The target is a Transposase IS200-like domain-containing protein.

Target sequence: MPDYRRLYIPGGTFFFTVTLKNRTSDVLTANIEALRQSWRDVRARRPFETPAAVVLPDHTHFMMTLPEDDHDYSTRIRLLKAGFTKRLPETIKGEGRKRERNIWQQRFWEHAIRDDKDYEAHVNYIHHNPVKHGYVDDADKWPFSTWHRFKRDYGKAWRPG

Starting minibinder sequence: MLSESERRKLEIALNIVTREFNDHLDEAAFAGEDLEELEEEADAFNAVMKRLYRRYVKGEEDDEQ

Structure prediction before any mutation:
């Protein structure tokens, strides 16, 4: 039975996995700029923060923190998916009806972040996911990740004696 | 006033309806329906749900107007 008590969390932080229908595709990473632009456009209209994100060839994992007066992550994800898809070349989407050309799985995985330990665990999961999948042997080698931002900012903010 | 038990049951009901509503919008978007219209439907639904949640689940009084 799903946990129905965690859907209305204004200002909440959530973890998502959003996946393409074609699991052998590299469409996300090959078109990373289209994904970045979709993210920017949605954030401009419906604000949210992204504490951590990683983009793999056929799926993406990310965290989303909503504004204090807003609980609607579903509309944001719907717009992110559509904004990416509309920026793709027709050769990727193919011919046919709009439904047949949708590249995304209809459903996505969601998890409401419970506490600081859960938050840290999901940040770590996101950043090391390319190693877990075997794309690289070191998180530093995966370019489509917020890992590099976290490393750079942490190193600048703290220096041992 | 709703009891604590009644508020919990209502909260569960409101979250079930919210999940079903968003599943419906996801299906409509998947089918190629106009996203701007779906956004308007989501905003209207969210306004109603926000009001119900505040008043009956959190027990807040709405004394505006």
């Amino acid at each position: 039975m799903p946990d129905y008590r965690r859907l209305y969390i204004p200002g909440g932080t959530f973890f998502f996995t959003v996946t393409l229908k074609n699991r052998t595709s590299d469409v996300l990473t090959a078109n990373i700029e289209a994904l970045r632009q979709s993210w920017r456009d949605v954030r401009a209209r419906r604000p949210f923060e992204t504490p951590a994100a990683v983009v793999l060839p056929d799926h993406t994992h990310f965290m989303m923190t909503l504004p204090e007066d807003d609980h609607d992550y579903s509309t944001r994800i719907r717009l992110l998916k559509a904004g990416f898809t509309k920026r793709l070349p027709e050769t990727i989407k193919g011919e046919g009806r709009k439904r047949e050309r949708n590249i995304w799985q209809q459903r996505f995985w969601e998890h409401a972040i419970r506490d600081d330990k859960d938050y840290e665990a999901h940040v770590n999961y996101i950043h090391h996911n390319p190693v877990k999948h075997g794309y690289v042997d070191d998180a530093d080698k995966w370019p489509f990740s917020t890992w590099h931002r976290f490393k750079r900012d942490y190193g600048k903010a703290w220096r041992p004696g | 006033m709703l009891s604590e038990s009644e508020r919990r049951k209502l909260e569960i009901a409101l979250n079930i309806v919210t999940r079903e509503f968003n599943d419906h919008l996801d299906e409509a978007a998947f089918a190629g329906e106009d996203l701007e219209e779906l956004e308007e439907e989501a905003d209207a639904f969210n306004a109603v749900m926000k009001r119900l949640y505040r008043r009956y689940v959190k027990g807040e009084e709405d004394d505006e107007q």

All structures and effects on binding described here are computed predictions, not laboratory measurements.

The first design introduces N15G into the starting binder, the initial reference. N15, in helix 1, hydrogen-bonds to the backbone of target Y4 and Y8 and lies against Y4, R5 and L7. The design is predicted to bind better and becomes the reference. Glycine only grazes target L7 and Y8, so its contacts do not explain the gain, although removing the side chain may let this target loop settle differently.

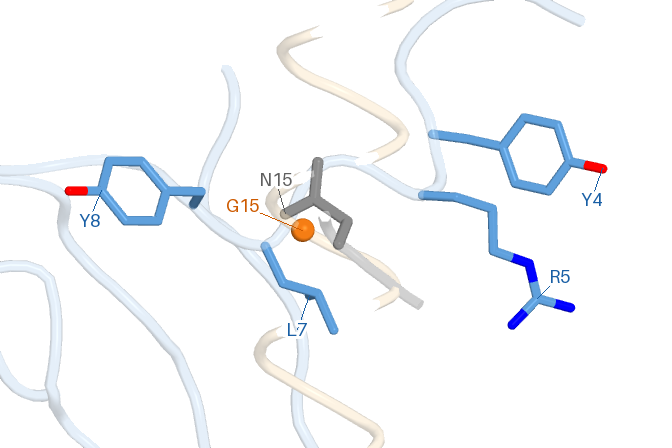
N15G near target Y4, R5, L7 and Y8, with the old side chain in gray, the new in orange and target residues in blue. The close-ups each come from a single predicted structure, whose polar contacts are dashed; the description keeps to bonds found in a majority of the models.

F30Y adds a hydroxyl to a helix 1 ring that touches target R99, N102 and Q106. Predicted binding is about the same, and the reference stands. Tyrosine trades the contact with target R99 for a hydrogen bond to K21, apparently an even exchange.

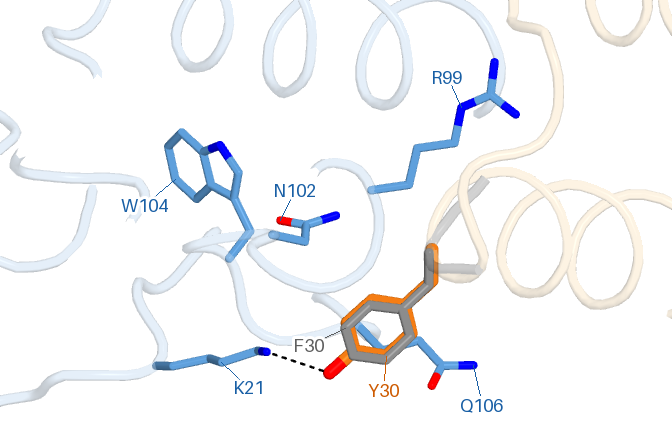
F30Y with target K21, R99, N102 and Q106.

N22M+K50R alters both helices. N22 touches target S74 and hydrogen-bonds to R78, while K50, in helix 2, brushes target Y8 and D69. The pair scores level with the reference and is not kept. M22 retains the S74 contact and bonds to R78 through its backbone. R50 adds hydrogen bonds to target Y8 and D69 and a salt bridge to D69, without evident net benefit.

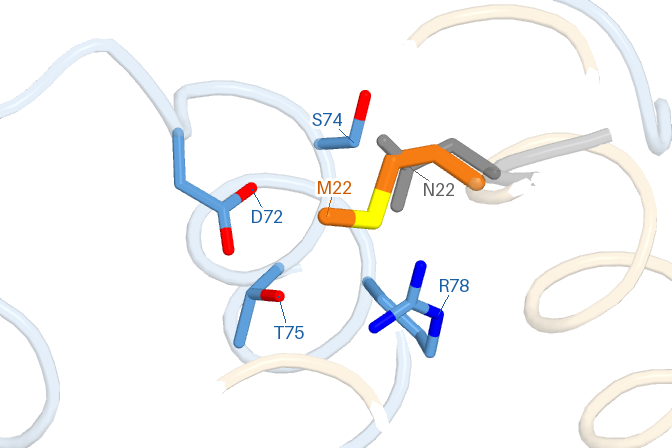
N22M with target D72, S74, T75 and R78.

N46V replaces a helix 2 amide that hydrogen-bonds to target H71 and D72. The mutation is predicted to be severely damaging. Valine scarcely reaches D72 and has no side-chain hydrogen-bonding group, which probably leaves this polar patch unsatisfied. Binder R19 also loses a salt bridge to target E110.

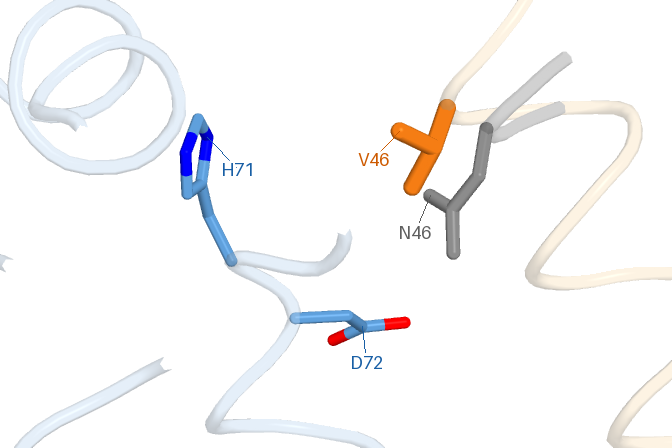
N46V beside target H71 and D72.

E11Q neutralizes a helix 1 residue that forms a salt bridge with target R6. Predicted binding is much stronger, and this design becomes the reference. Q11 rests against target L7 and Y8 and hydrogen-bonds to the Y8 backbone through both its side chain and its own backbone, while binder I12 gains contact with L7. This close pairing with the loop seems worth more than the lost charge pair.

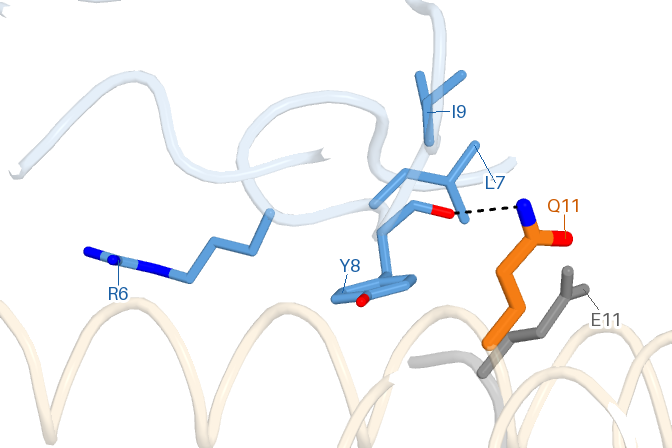
E11Q with target R6, L7, Y8 and I9.

A29W enlarges a helix 1 residue lying against target R78. It is predicted to be tolerated, without gain, and is not retained. Tryptophan also reaches target K81, A82 and R101, with a backbone hydrogen bond to R101. There appears to be room for bulk here but little need for it.

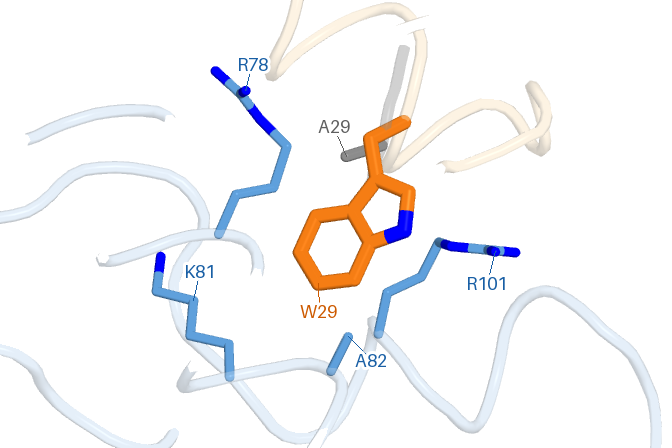
A29W with target R78, K81, A82 and R101.

E39K reverses the charge of a helix 2 glutamate that forms salt bridges with target R45 and R46 and touches L79. The design scores far below the reference. Lysine finds no stable partner and the binder shifts on the target, plausibly because attraction to the arginines has turned into repulsion.

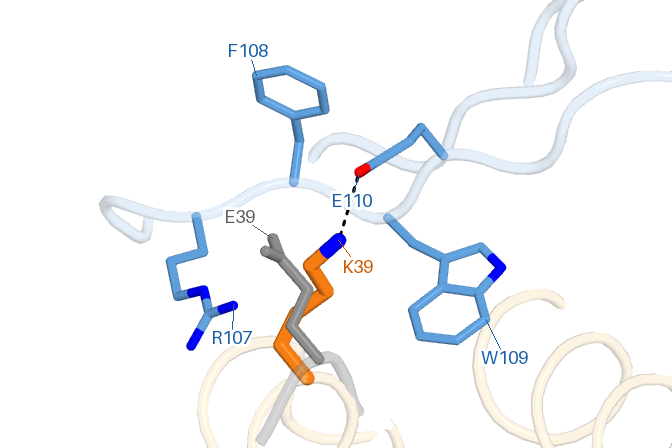
E39K, with the old binder overlaid on the new pose and target R107, F108, W109 and E110 drawn.

Q11H+R19H places two histidines in helix 1. Q11 pairs with the target Y8 backbone, while R19 bonds to target S74 and E110 and sits against the like-charged R6. Predicted binding hardly changes, so the reference stays. H11 keeps a hydrogen bond to the Y8 backbone, and H19 forms one with R6. Relief of repulsion may offset the lost contacts.

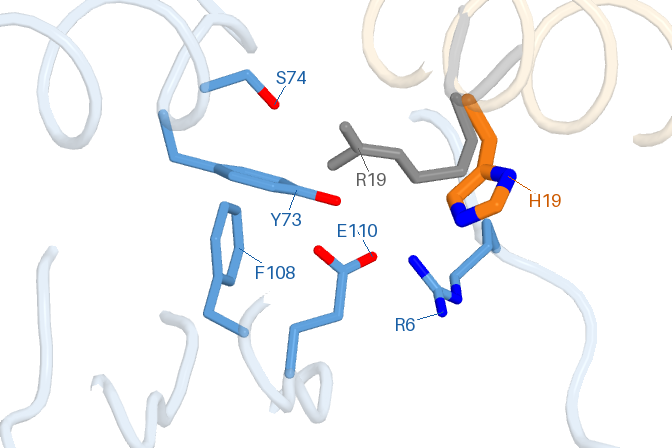
R19H with target R6, S74 and E110.

E39W+A42K replaces the partner of target R45 and R46, along with a helix 2 alanine that lightly touches target D72 and T75. This design is predicted to bind much worse. W39 lies against target T75 and R78, and K42 bonds to D72 and T75, but binder N22, L25 and A29 lose interactions with R78. These losses and the missing E39 salt bridges probably dominate, though the two mutations cannot be separated.

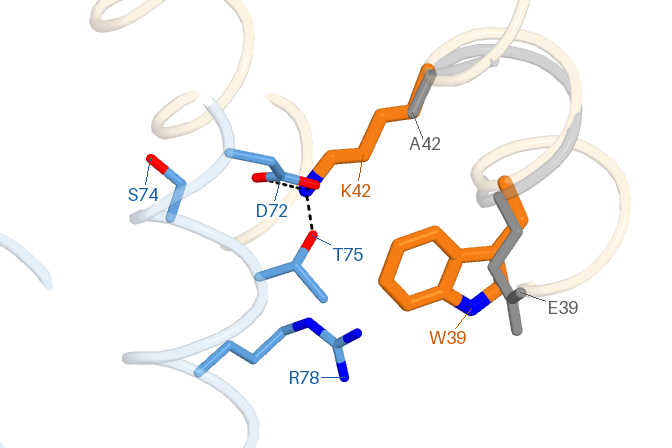
E39W+A42K near target D72, S74, T75 and R78, with the old binder overlaid on the new pose.

F30Q removes the ring that contacts target R99, N102 and Q106. The result is equivalent by the score and is not adopted. Glutamine keeps only the Q106 contact, suggesting that an aromatic group is dispensable here.

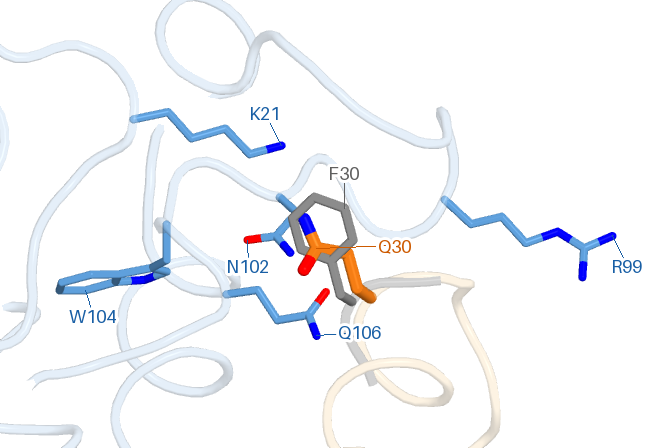
F30Q with target R99, N102, W104 and Q106.

E39Y puts a neutral ring in place of the carboxylate facing target R45 and R46. Predicted binding is weaker. Tyrosine leans on target R45, T75 and L79, but this packing apparently cannot replace the salt bridges.

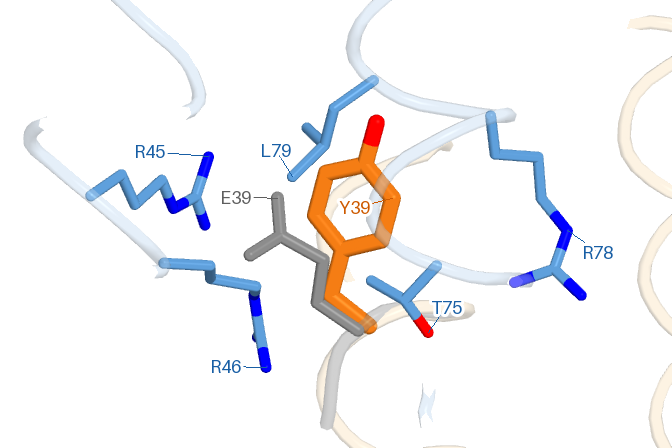
E39Y with target R45, R46, T75 and L79.

R19Y exchanges the arginine that meets target R6, S74 and E110. The design scores about the same as the reference and is set aside. Tyrosine contacts only R6, again suggesting that the arginine's polar bonds are roughly cancelled by charge repulsion.

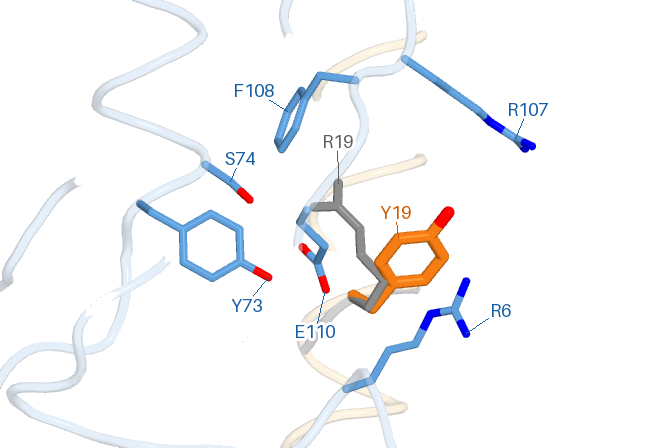
R19Y with target R6, S74, R107 and E110.

E39Q preserves the approximate shape of the glutamate paired with target R45 and R46 while removing its charge. It is inferior by the score. Glutamine still touches target L79 but loses the salt bridges, the clearest indication that charge itself matters at this position.

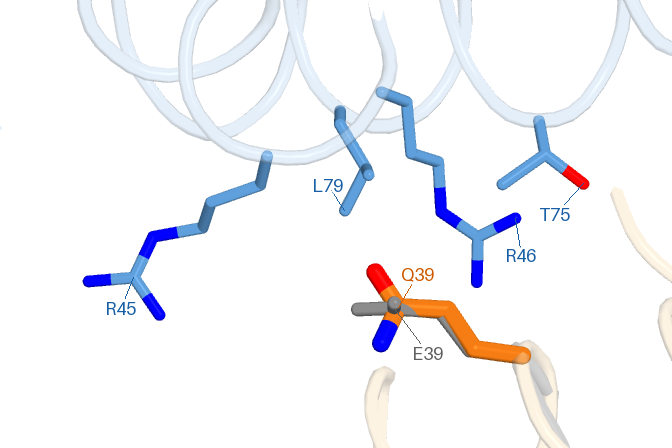
E39Q with target R45, R46, T75 and L79.

A31N changes a helix 1 alanine with no persistent target contact. Predicted binding is essentially unaltered, and the reference is kept. Asparagine likewise finds no partner, which probably accounts for the result.

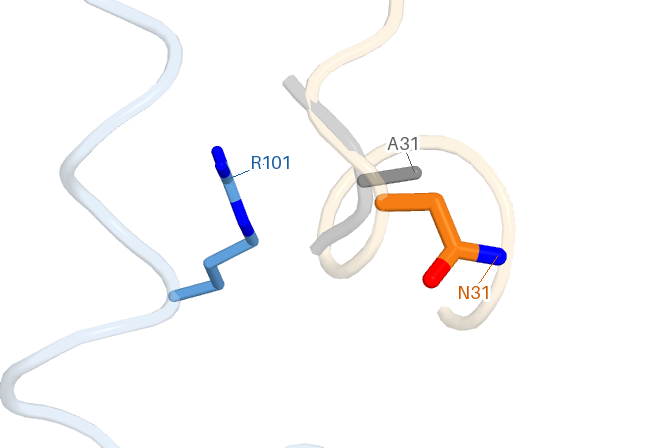
A31N and target R101.

R19T+N46L shortens the arginine beside target R6, S74 and E110 and replaces the amide bonded to target D72. The design is predicted to bind worse. T19 only skims R6, and L46 touches D72 without a hydrogen bond. The other variants at these positions make N46L the likelier cause, but it is not isolated here.

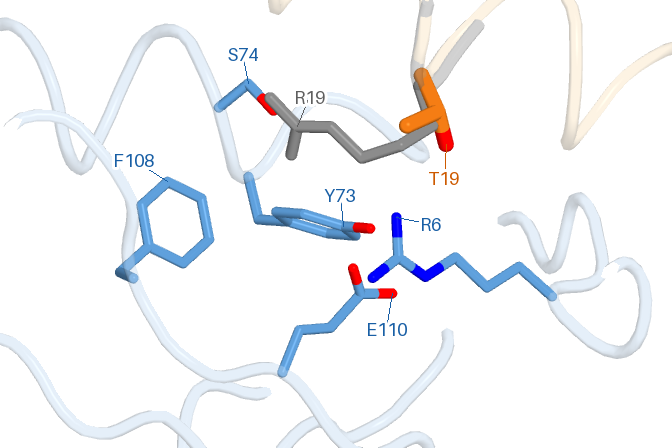
R19T with target R6, S74 and E110.

E27L+R54P alters a helix 1 glutamate at the edge of target Q106 and R107, and a helix 2 arginine salt-bridged to target D69. Predicted binding is far weaker. L27 contacts Q106, P54 has no stable partner, and the binder shifts, with Q11 losing much of its hold on target L7 and Y8. Proline may distort helix 2, although a contribution from E27L cannot be excluded.

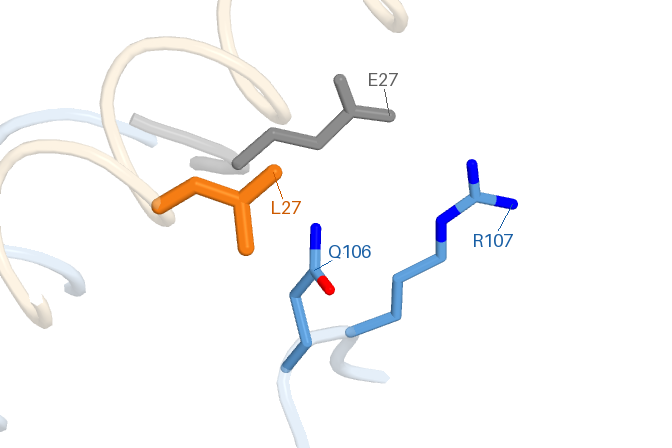
E27L beside target Q106 and R107.

L10A+A31E changes two helix 1 residues, neither in lasting contact with the target. The pair is predicted to be advantageous and becomes the reference. A10 remains unengaged, whereas E31 forms a salt bridge with target R101. This charge pair, unavailable to the asparagine tried earlier, is a plausible cause, but L10A may also contribute.

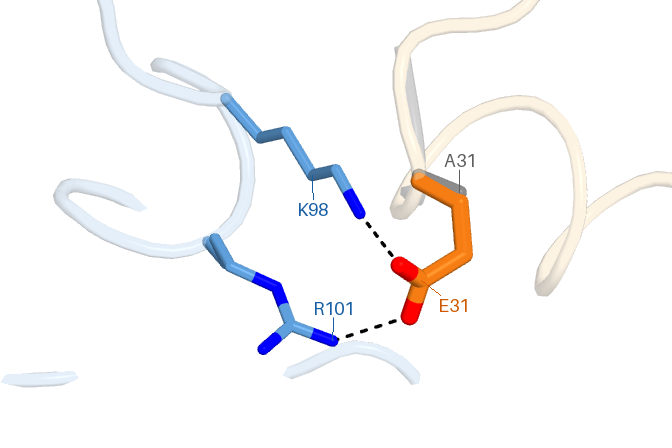
A31E with target K98 and R101.

A42V adds branching to the helix 2 alanine that grazes target D72 and T75. The design scores below the reference. Valine makes only marginal contact with target D72, T75 and R78, and binder D23 loses a salt bridge to target R107. The local contacts offer no clear explanation, though valine's lower helix propensity may play a part.

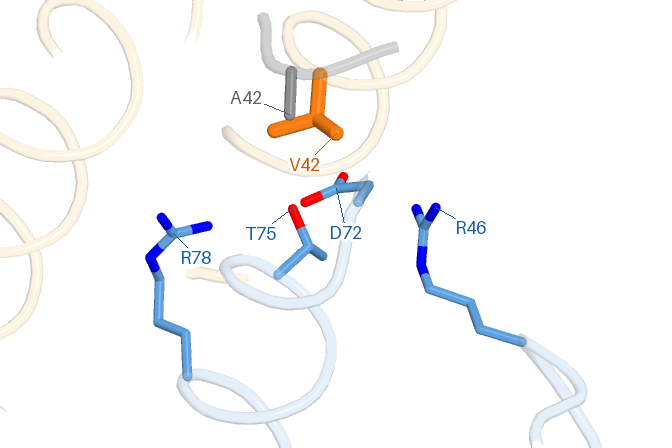
A42V with target R46, D72, T75 and R78.

The best design overall carries L10A+E11Q+N15G+A31E. It is predicted to bind far better than the starting binder, and its interface is modelled with confidence.

Final sequence: MLSESERRKAQIALGIVTREFNDHLDEAAFEGEDLEELEEEADAFNAVMKRLYRRYVKGEEDDEQ

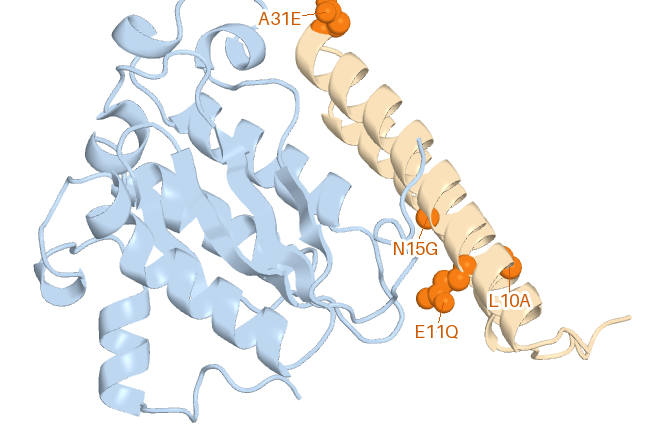
The final complex, with the target in pale blue, the binder in pale orange and side chains that differ from the start as orange spheres.

The predictions favor a binder that meets this target's arginines with acidic side chains. The best-supported case is binder E39, facing target R45 and R46. In the final model, binder D43, D26, D23 and E31 also pair with target R46, R78, R107 and R101, respectively, although none of these pairs is tested alone. Neutral amides are favored at two other sites: binder Q11 along the target Y8 backbone, and binder N46 against target D72. Around these polar anchors, binder I12, L14, M49 and Y53 cover the target loop spanning Y4 to P10, while binder L25, A29 and L35 flank target R78.

Small residues are preferred at binder positions 15 and 42, whereas positions 19, 29 and 30 accept quite different side chains with little predicted effect. The changes to avoid are neutralizing or reversing the charge at 39, placing an aliphatic side chain at 46 and, probably, introducing proline into helix 2.